Designing an antibody Fv against a MarR family regulator

The target is a MarR family transcriptional regulator from Microbacteriaceae, or possibly one domain of it. The site considered here spans a stretch of helix, neighboring loops and a little of a strand, with a mix of charged, polar and nonpolar side chains.

Target sequence: MDTLPQVDALRGVSRSAFGQSYRLELMLAIARSEDGLCTLTELAQQTGVAMSSLQRPFQSLVDVGLISPVPDADSRYRYFLRNPSAAWTWAVELASAAQAR

Starting antibody: VH: DVQLQESGPSLVKPSQTLSLTCSVTGDSIAGKIWSWIRKFPGNRLEYMGYVLTEDVSYYNPSLKSRISITRDTSKNQYYLDLNSVTTEDTATYYCANNDLDYWGQGTLVTVSA VL: DIVLTQSPATLSVTPGNSVSLSCRASQSVNKYLHWYQQKSHESPRLLIKFATELVSGIPSRFSGSGSGTDFTLSINSVETEDFGMYFCQQSIIRPRTFGGGTKLEIK

The predicted pose of the binder on its target:
Amino acid sequence: MDTLPQVDALRGVSRSAFGQSYRLELMLAIARSEDGLCTLTELAQQTGVAMSSLQRPFQSLVDVGLISPVPDADSRYRYFLRNPSAAWTWAVELASAAQAR
Amino acid sequence: DVQLQESGPSLVKPSQTLSLTCSVTGDSIAGKIWSWIRKFPGNRLEYMGYVLTEDVSYYNPSLKSRISITRDTSKNQYYLDLNSVTTEDTATYYCANNDLDYWGQGTLVTVSA
Amino acid sequence: DIVLTQSPATLSVTPGNSVSLSCRASQSVNKYLHWYQQKSHESPRLLIKFATELVSGIPSRFSGSGSGTDFTLSINSVETEDFGMYFCQQSIIRPRTFGGGTKLEIK
């Protein structure tokens, strides 16, 4: 098990900010995507978090419009695009605050 | 099964635009990612980028200012345009699906004065 | 970009013997490492996906192992049709990248 102490601090901040342990990690992974295109499967791989643990925070991001399904894609389509938002900058700030502790 | 076939010129002069077509049969290209890859002399492979929709594509940063990948779903084709080519762009060009398990046969493009 | 380093660059083998080809990633790619074979004048052919999953239609003498940064393609009892180039390719981080290849040739 390769969990770093910073990951526990990150999840503590995520719970305080969002009520969800994995949401901050998820947002950071999406913010780092060069083209803004993402899938839940890729995000689970990038974070090392089980897909079942990411489903609720992922849906939360969809529900608030931080990510949206790709237009003109198959209805079974699992691709989403990151939308412009200050939320991504705030996620980076929260992660920095977690590390400064 | 999906089949892909590259077509286009085999010889392009430096500073011109290299333009290739990939014709896809056996599946619709709509709603799926379609890729271009090239293989240089000396067996080095480079993933060039993909197209998903008219508004969503990805280009390798090494090529970003020179590359465009587009599609025409009515023809079930997608395209590579590589601008301002040099002799270093001489390679075999392949089209492929997202999982890179279906490839075209490849087309050698030589850039020569 | 994630750099994939394949070794050896060339591997000479007598048919019937077994070989192992190495691919090392500059950072973790988890299980998102795939192996291809390319013979002269042919397109790459996917052999192994996700480090260990043998693709349907590929002979069982091929197998893959590893995760993270160190990966191996094994060929038990090499046959004459196995000679050619072998590439690894990672799909975890864009751009997807390929290794420099290992040439498998007859001794």

All structures and outcomes described here are computed predictions, and none has been measured. Residues are numbered sequentially along each chain, not by an antibody scheme. Each mutant is built from and compared with the reference, the best design so far. The first reference is the starting antibody, which the calculation cannot place reliably on the target.

1. What happens when heavy-chain L52V is combined with light-chain Y32K/R94K? Result: The mutant is expected to be a weaker binder. It shortens a hydrophobic side chain in CDR-H2, trades a ring for a charge in CDR-L1 and swaps basic residues in CDR-L3. Neither design has a dependable pose, so contacts cannot explain the difference.

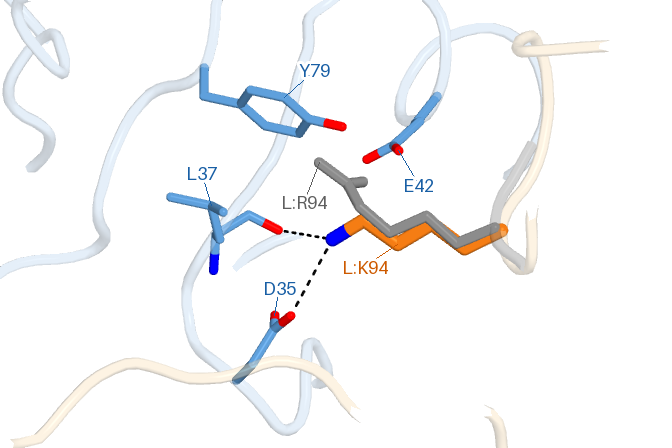
Light-chain R94K, with the old binder laid onto the new pose, shows the old side chain in gray, the new in orange and target Asp35, Leu37, Glu42 and Tyr79 in blue. Here and below, any dashes link polar atoms that lie close in one sampled model; the text goes by what most predictions agree on, which may be fewer bonds.

2. How does heavy-chain L52Y fare with light-chain R94H? Result: The pair is disfavored by the calculation. Both positions acquire rings, and the light chain probably loses a positive charge. The binding mode remains uncertain, and the effects of the mutations cannot be separated.

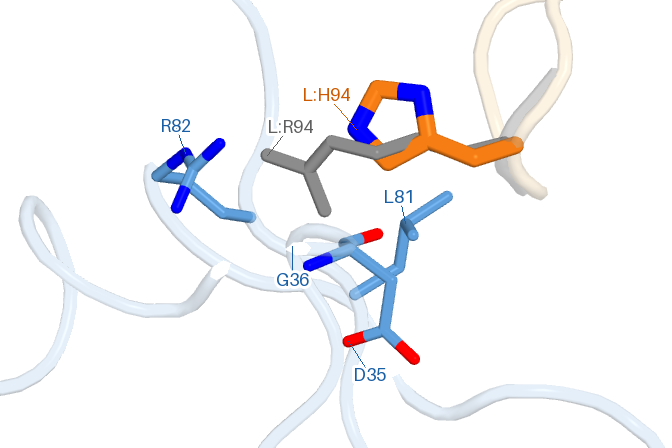
Light-chain R94H appears with target Asp35, Gly36, Leu81 and Arg82, the old binder laid onto the new pose.

3. What does heavy-chain L52M/V56F do? Result: It is expected to hurt. Both CDR-H2 positions stay hydrophobic, one becoming more flexible and the other bulkier, but there is no trustworthy pose in which to judge their fit.

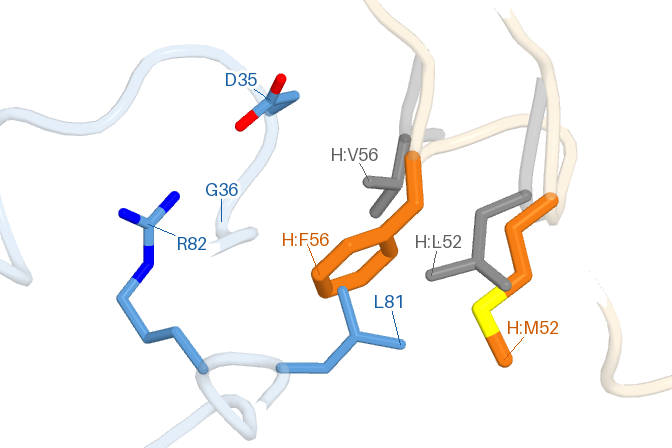
Heavy-chain L52M/V56F appears with target Asp35, Gly36, Leu81 and Arg82, the old binder laid onto the new pose.

4. What is the effect of light-chain R94P alone? Result: This mutant is expected to be a weaker binder. Proline removes a charge and restricts the CDR-L3 backbone. With the antibody still unplaced, either could be responsible.

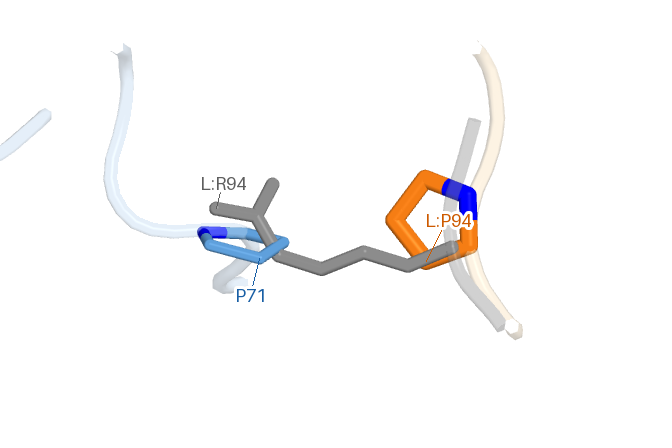
Light-chain R94P is drawn with target Pro71, the old binder overlaid on the new pose.

5. How does heavy-chain I33F/T53V with light-chain N30Y compare? Result: The calculation disfavors it. The mutations add aromatic or nonpolar surface to the loops, yet no definite binding mode emerges to explain the outcome.

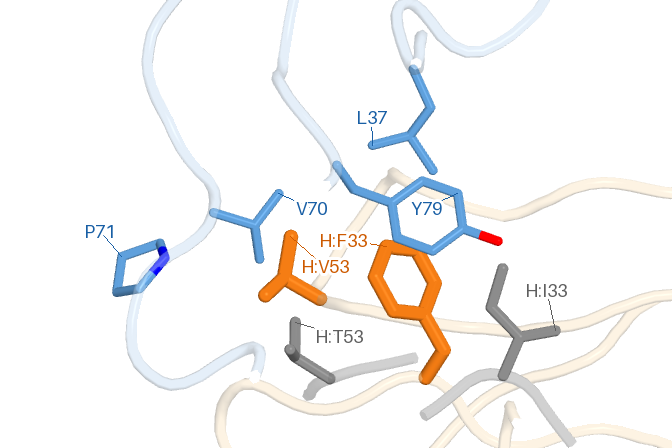
Heavy-chain I33F/T53V is shown with target Leu37, Val70, Pro71 and Tyr79.

6. What follows from light-chain R94T? Result: It is expected to hurt, and the starting antibody remains the reference. Threonine, like proline, removes a long basic side chain. That may be what the position needs, although no reliable contacts support the inference here.

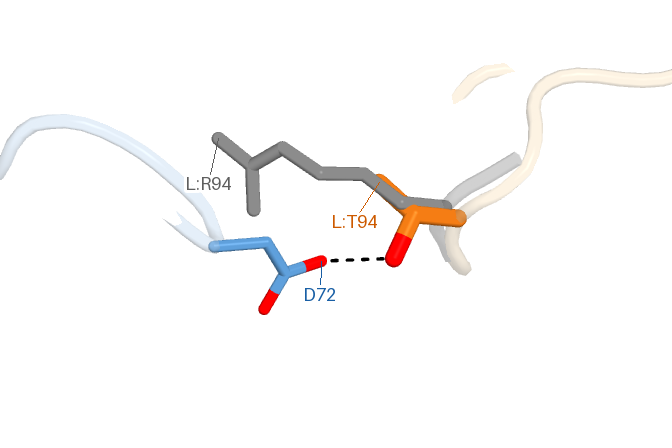
Light-chain R94T is drawn with target Asp72, the old binder overlaid on the new pose.

7. What comes of heavy-chain Y58F with light-chain I93L? Result: The mutant is expected to be a stronger binder and becomes the reference. A credible pose now appears. Heavy-chain Phe58, lacking the tyrosine hydroxyl, rests against target Glu34 and Asp35, while light-chain Leu93, branched farther from the backbone than isoleucine, meets target Gln46 on the helix. These small changes of shape may ease packing, but neither is tested alone.

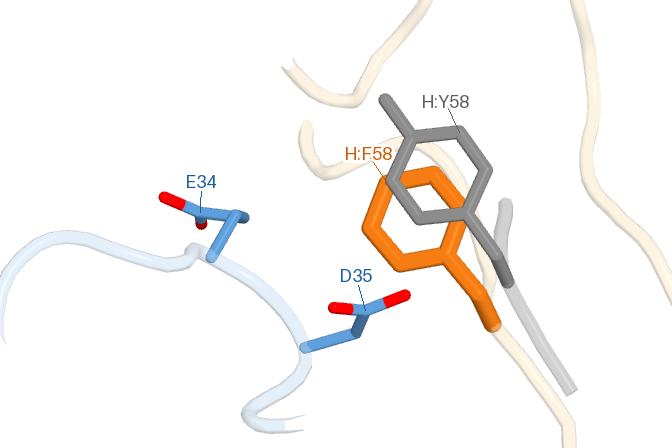
Heavy-chain Y58F is shown beside target Glu34 and Asp35.

8. What does heavy-chain L52Y do by itself on this reference? Result: It is expected to help greatly and is carried forward. Leucine lies against target Leu37 and Tyr79, whereas tyrosine covers Leu37 and Val70, so the broader ring may suit this hydrophobic patch. The pose also shifts. Heavy-chain Lys32 leaves the like charge of target Arg76, packs against target Asp72 and forms a salt bridge with target Asp74. These gains apparently outweigh the costs: heavy-chain Gly31 loses its backbone hydrogen bond to target Asp74, heavy-chain Asp27 approaches that same acid, and heavy-chain Phe58 leaves target Glu34. The same mutation is part of disfavored mutant 2, so its context seems to matter.

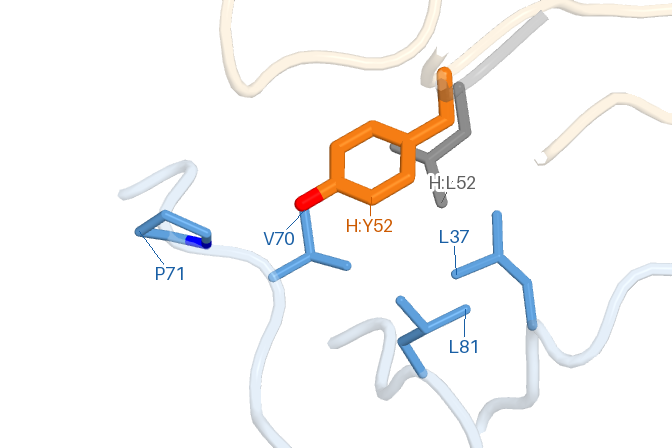
Heavy-chain L52Y appears with target Leu37, Val70, Pro71 and Leu81, the old binder laid onto the new pose.

9. How does heavy-chain S57R with light-chain S91L fare? Result: The pair is disfavored by the calculation. Heavy-chain residue 57 only grazes target Asp35 in either form. Light-chain Leu91 keeps serine's packing against target Tyr77 but cannot make its hydrogen bond, a plausible cost. The salt bridge from heavy-chain Lys32 to target Asp74 also disappears.

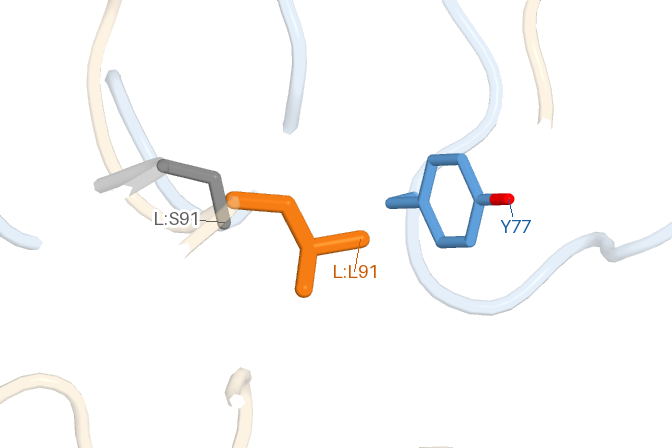
Light-chain S91L is shown beside target Tyr77.

10. What happens with heavy-chain Y52L/D99Q and light-chain S28H? Result: The mutant is expected to be a far weaker binder, and its pose becomes uncertain. In the reference, heavy-chain Asp99 of CDR-H3 lies along target Ser75, Arg76 and Tyr77, hydrogen bonding to that loop and pairing with the arginine's charge. Neutral glutamine cannot keep the salt bridge. However, the mutant also undoes the favored tyrosine and replaces light-chain Ser28, whose backbone bonds to target Gln45, so the loss cannot be assigned to one mutation.

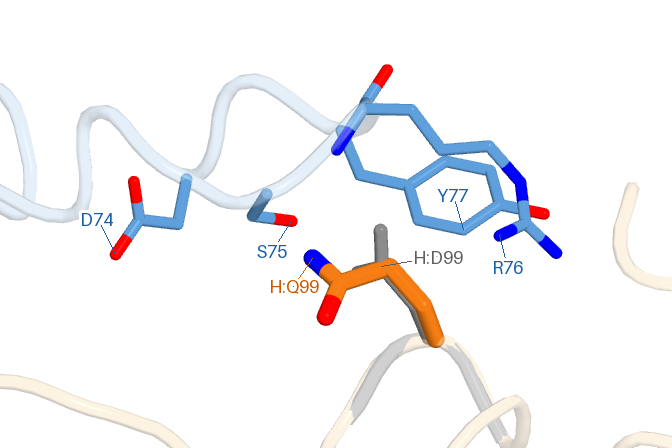
Heavy-chain D99Q, laid onto the reference pose, appears with target Asp74, Ser75, Arg76 and Tyr77.

11. What is the effect of heavy-chain S57A with light-chain K31N/R94K? Result: The calculation favors this mutant, which becomes the reference. Light-chain Lys94 retains arginine's salt bridge to target Asp35 and hydrogen bond to the target Leu37 backbone, but gives up target Ser33 and Glu42. Heavy-chain residue 57 still just brushes target Asp35, and light-chain residue 31 has no lasting contact before or after. Packing rearranges elsewhere, with light-chain Tyr32 gaining target Tyr77 and light-chain Leu93 losing target Glu42. These mixed changes do not clearly explain the gain.

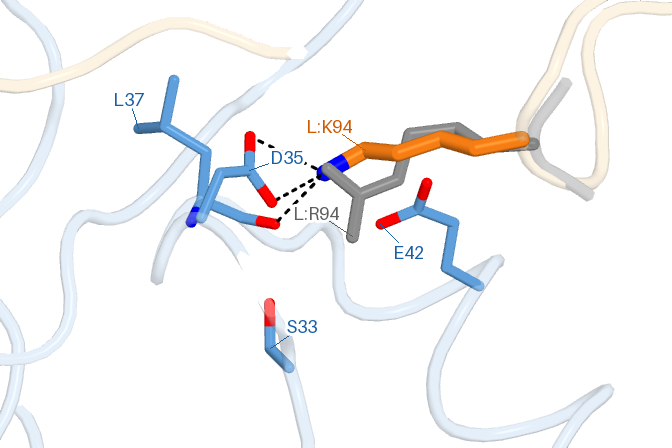
Light-chain R94K is shown with target Ser33, Asp35, Leu37 and Glu42.

12. How does heavy-chain K32P with light-chain K94R compare? Result: It is expected to hurt badly, and no reliable pose remains. Proline cannot reproduce the salt bridge from heavy-chain Lys32 to target Asp74 and may distort CDR-H1. It is the likelier cause, since light-chain Arg94 is compatible with a defined pose in earlier references, but that reversal may contribute.

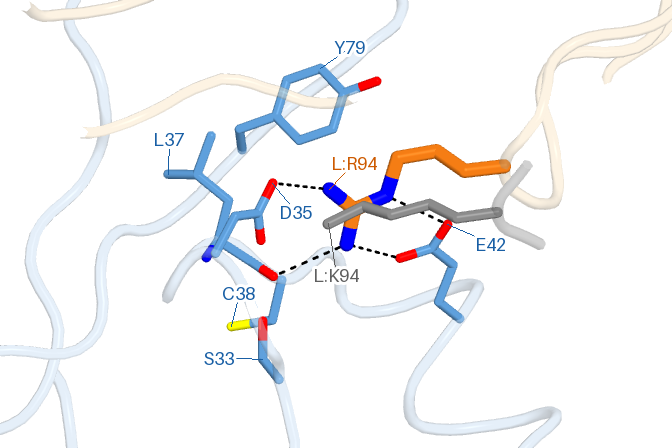
Light-chain K94R is drawn with target Ser33, Asp35, Leu37, Cys38, Glu42 and Tyr79.

13. What comes of heavy-chain Y52E with light-chain I92K? Result: The mutant is strongly disfavored and cannot be placed with confidence. In the reference, heavy-chain Tyr52 covers target Leu37 and Val70, and light-chain Ile92 sits against target Thr41 and Gln45. Charged groups are costly to withdraw from water, so they probably suit these packing roles poorly.

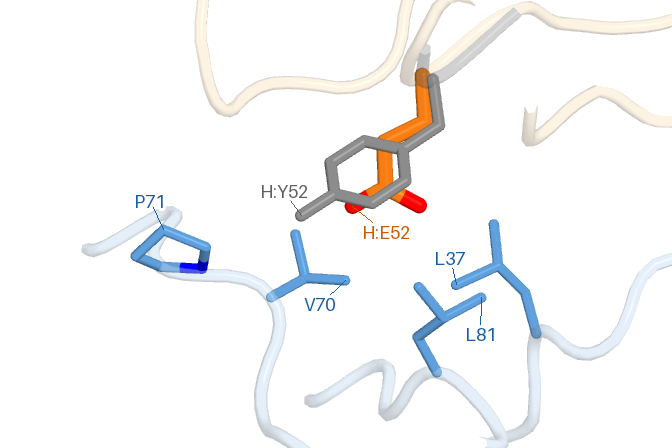
Heavy-chain Y52E, laid onto the reference pose, appears with target Leu37, Val70, Pro71 and Leu81.

14. What does heavy-chain E54D do? Result: The mutant is expected to be a much weaker binder. The side chain keeps its charge and shortens by one carbon, and neither form touches the target consistently. Elsewhere, target Arg76 loses its salt bridge with heavy-chain Asp101, though also its unfavorable closeness to light-chain Lys49. An indirect effect on loop shape is possible, but the contacts do not account for so large a drop.

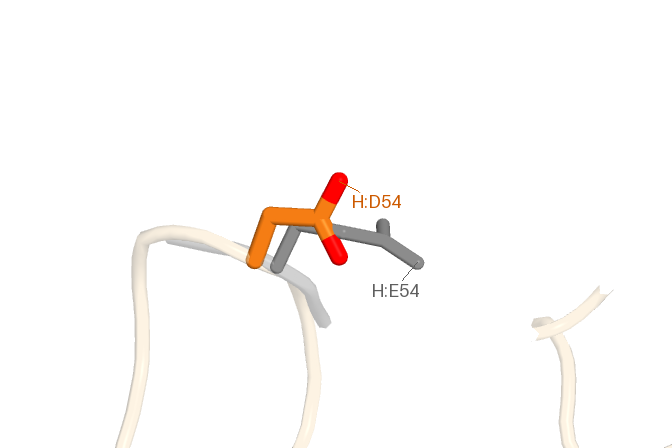
Heavy-chain E54D is shown with no target residue close enough to draw.

15. What follows from light-chain S91Y/K94I/R96D? Result: It is expected to hurt severely. CDR-L3 loses the hydrogen bonds from Ser91 to target Tyr77 and from Arg96 to target Tyr79, along with the hold of Lys94 on target Asp35 and Leu37. In a shifted pose, the new residues gather around target Arg78, with light-chain Asp96 forming a salt bridge. That pairing seems a poor substitute for the original polar network.

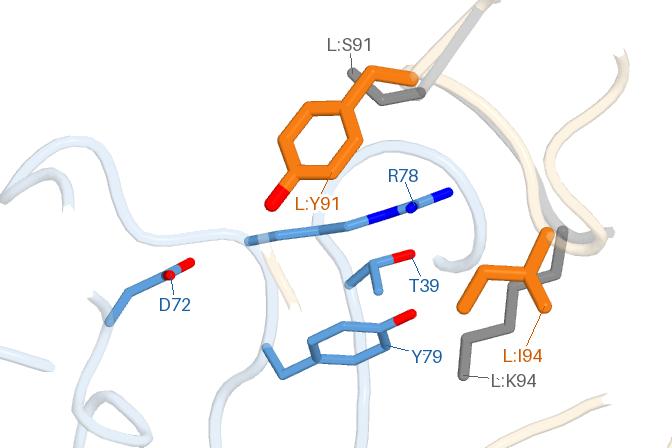
Light-chain S91Y/K94I appears with target Thr39, Asp72, Arg78 and Tyr79, the old binder laid onto the new pose.

16. How does heavy-chain Y50H/D101G with light-chain R96N fare? Result: The calculation strongly disfavors it. Heavy-chain Tyr50 hydrogen bonds to target Asp35 and packs against target Leu37, whereas histidine only skims them. Heavy-chain Gly101 forfeits the salt bridge to target Arg76, and light-chain Asn96 loses the hydrogen bond to target Tyr79. Each replacement is shorter, so lost reach is a likely common cause.

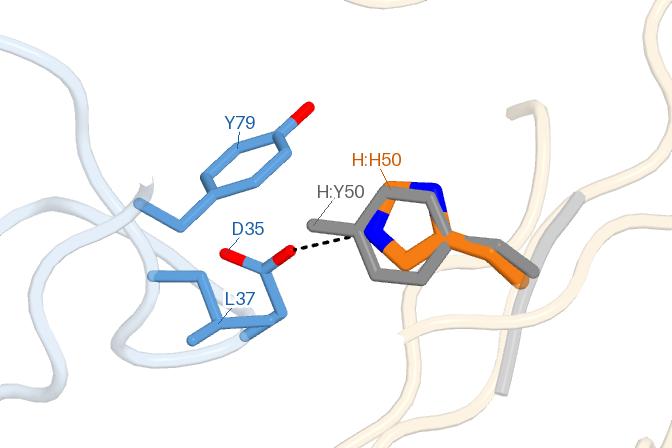
Heavy-chain Y50H is shown with target Asp35, Leu37 and Tyr79.

17. What is the effect of heavy-chain D55T? Result: It is expected to make little difference, and the reference is kept. Neither aspartate nor threonine holds a contact with the target, suggesting that this CDR-H2 charge is dispensable.

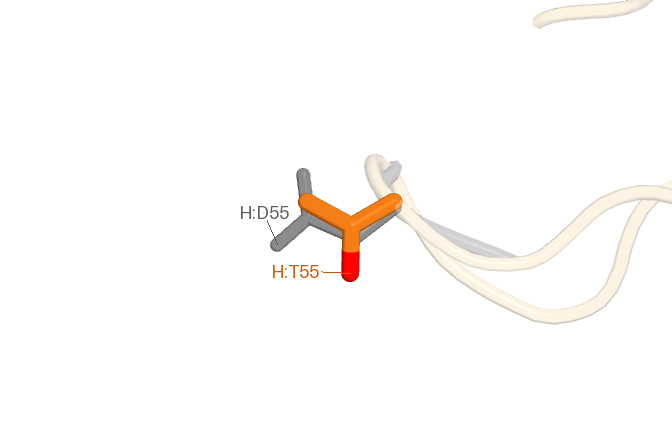
Heavy-chain D55T is shown with no target residue within drawing range.

18. What happens with heavy-chain K32N/D101E and light-chain Y32W? Result: The mutant is expected to be a far weaker binder. Heavy-chain Asn32 merely brushes target Pro71, where lysine engages Asp72 and Asp74. Heavy-chain Glu101 loses target Arg76 despite keeping its charge. Light-chain Trp32 lacks tyrosine's hydrogen bond to target Thr41 and packs against target Arg76 in place of Tyr77. New salt bridges, from light-chain Lys49 to target Asp74 and from light-chain Glu53 to target Arg76, apparently fail to compensate.

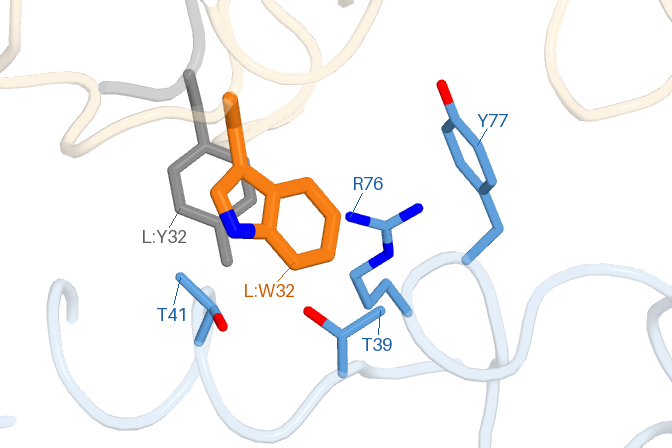
Light-chain Y32W is shown with target Thr39, Thr41, Arg76 and Tyr77.

The best design overall is mutant 11, which carries heavy-chain L52Y/S57A/Y58F and light-chain K31N/I93L/R94K. Its interface is modelled with confidence, and it is expected to be a far stronger binder than the starting antibody.

Final sequence: VH: DVQLQESGPSLVKPSQTLSLTCSVTGDSIAGKIWSWIRKFPGNRLEYMGYVYTEDVAFYNPSLKSRISITRDTSKNQYYLDLNSVTTEDTATYYCANNDLDYWGQGTLVTVSA VL: DIVLTQSPATLSVTPGNSVSLSCRASQSVNNYLHWYQQKSHESPRLLIKFATELVSGIPSRFSGSGSGTDFTLSINSVETEDFGMYFCQQSILKPRTFGGGTKLEIK

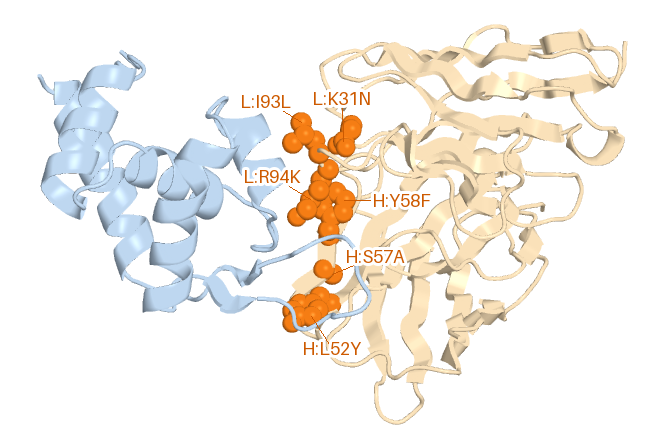
The whole final complex shows the target in pale blue and the binder in pale orange, with side chains that differ from the start as orange spheres.

For this target, the predictions favor hydrophobic packing flanked by matched charges. Heavy-chain Ile33, Tyr50, Tyr52 and Val56 together cover target Leu37, Val70, Tyr79 and Leu81, and Tyr52 is the only gain traced to a single mutation. Lysines at heavy-chain 32 and light-chain 94 meet target Asp74 and Asp35 respectively, while aspartates at heavy-chain 99 and 101 engage target Arg76.

The predictions also favor hydrogen bonding side chains in the light chain: Tyr32 for target Thr41, His34 and Ser91 for target Tyr77, and Arg96 for target Tyr79. Nonpolar residues complete the fit, with light-chain Ile92 and Leu93 on the target helix and heavy-chain Phe58 against target Asp35.

Disfavored designs put charges at packing positions, remove salt bridge partners, or replace hydrogen bonding residues with shorter or nonpolar ones, although most of this evidence comes from combined mutations. Even a conservative mutation outside the contacts needs checking, since the calculation tolerates threonine at heavy-chain 55 but strongly prefers glutamate to aspartate at heavy-chain 54.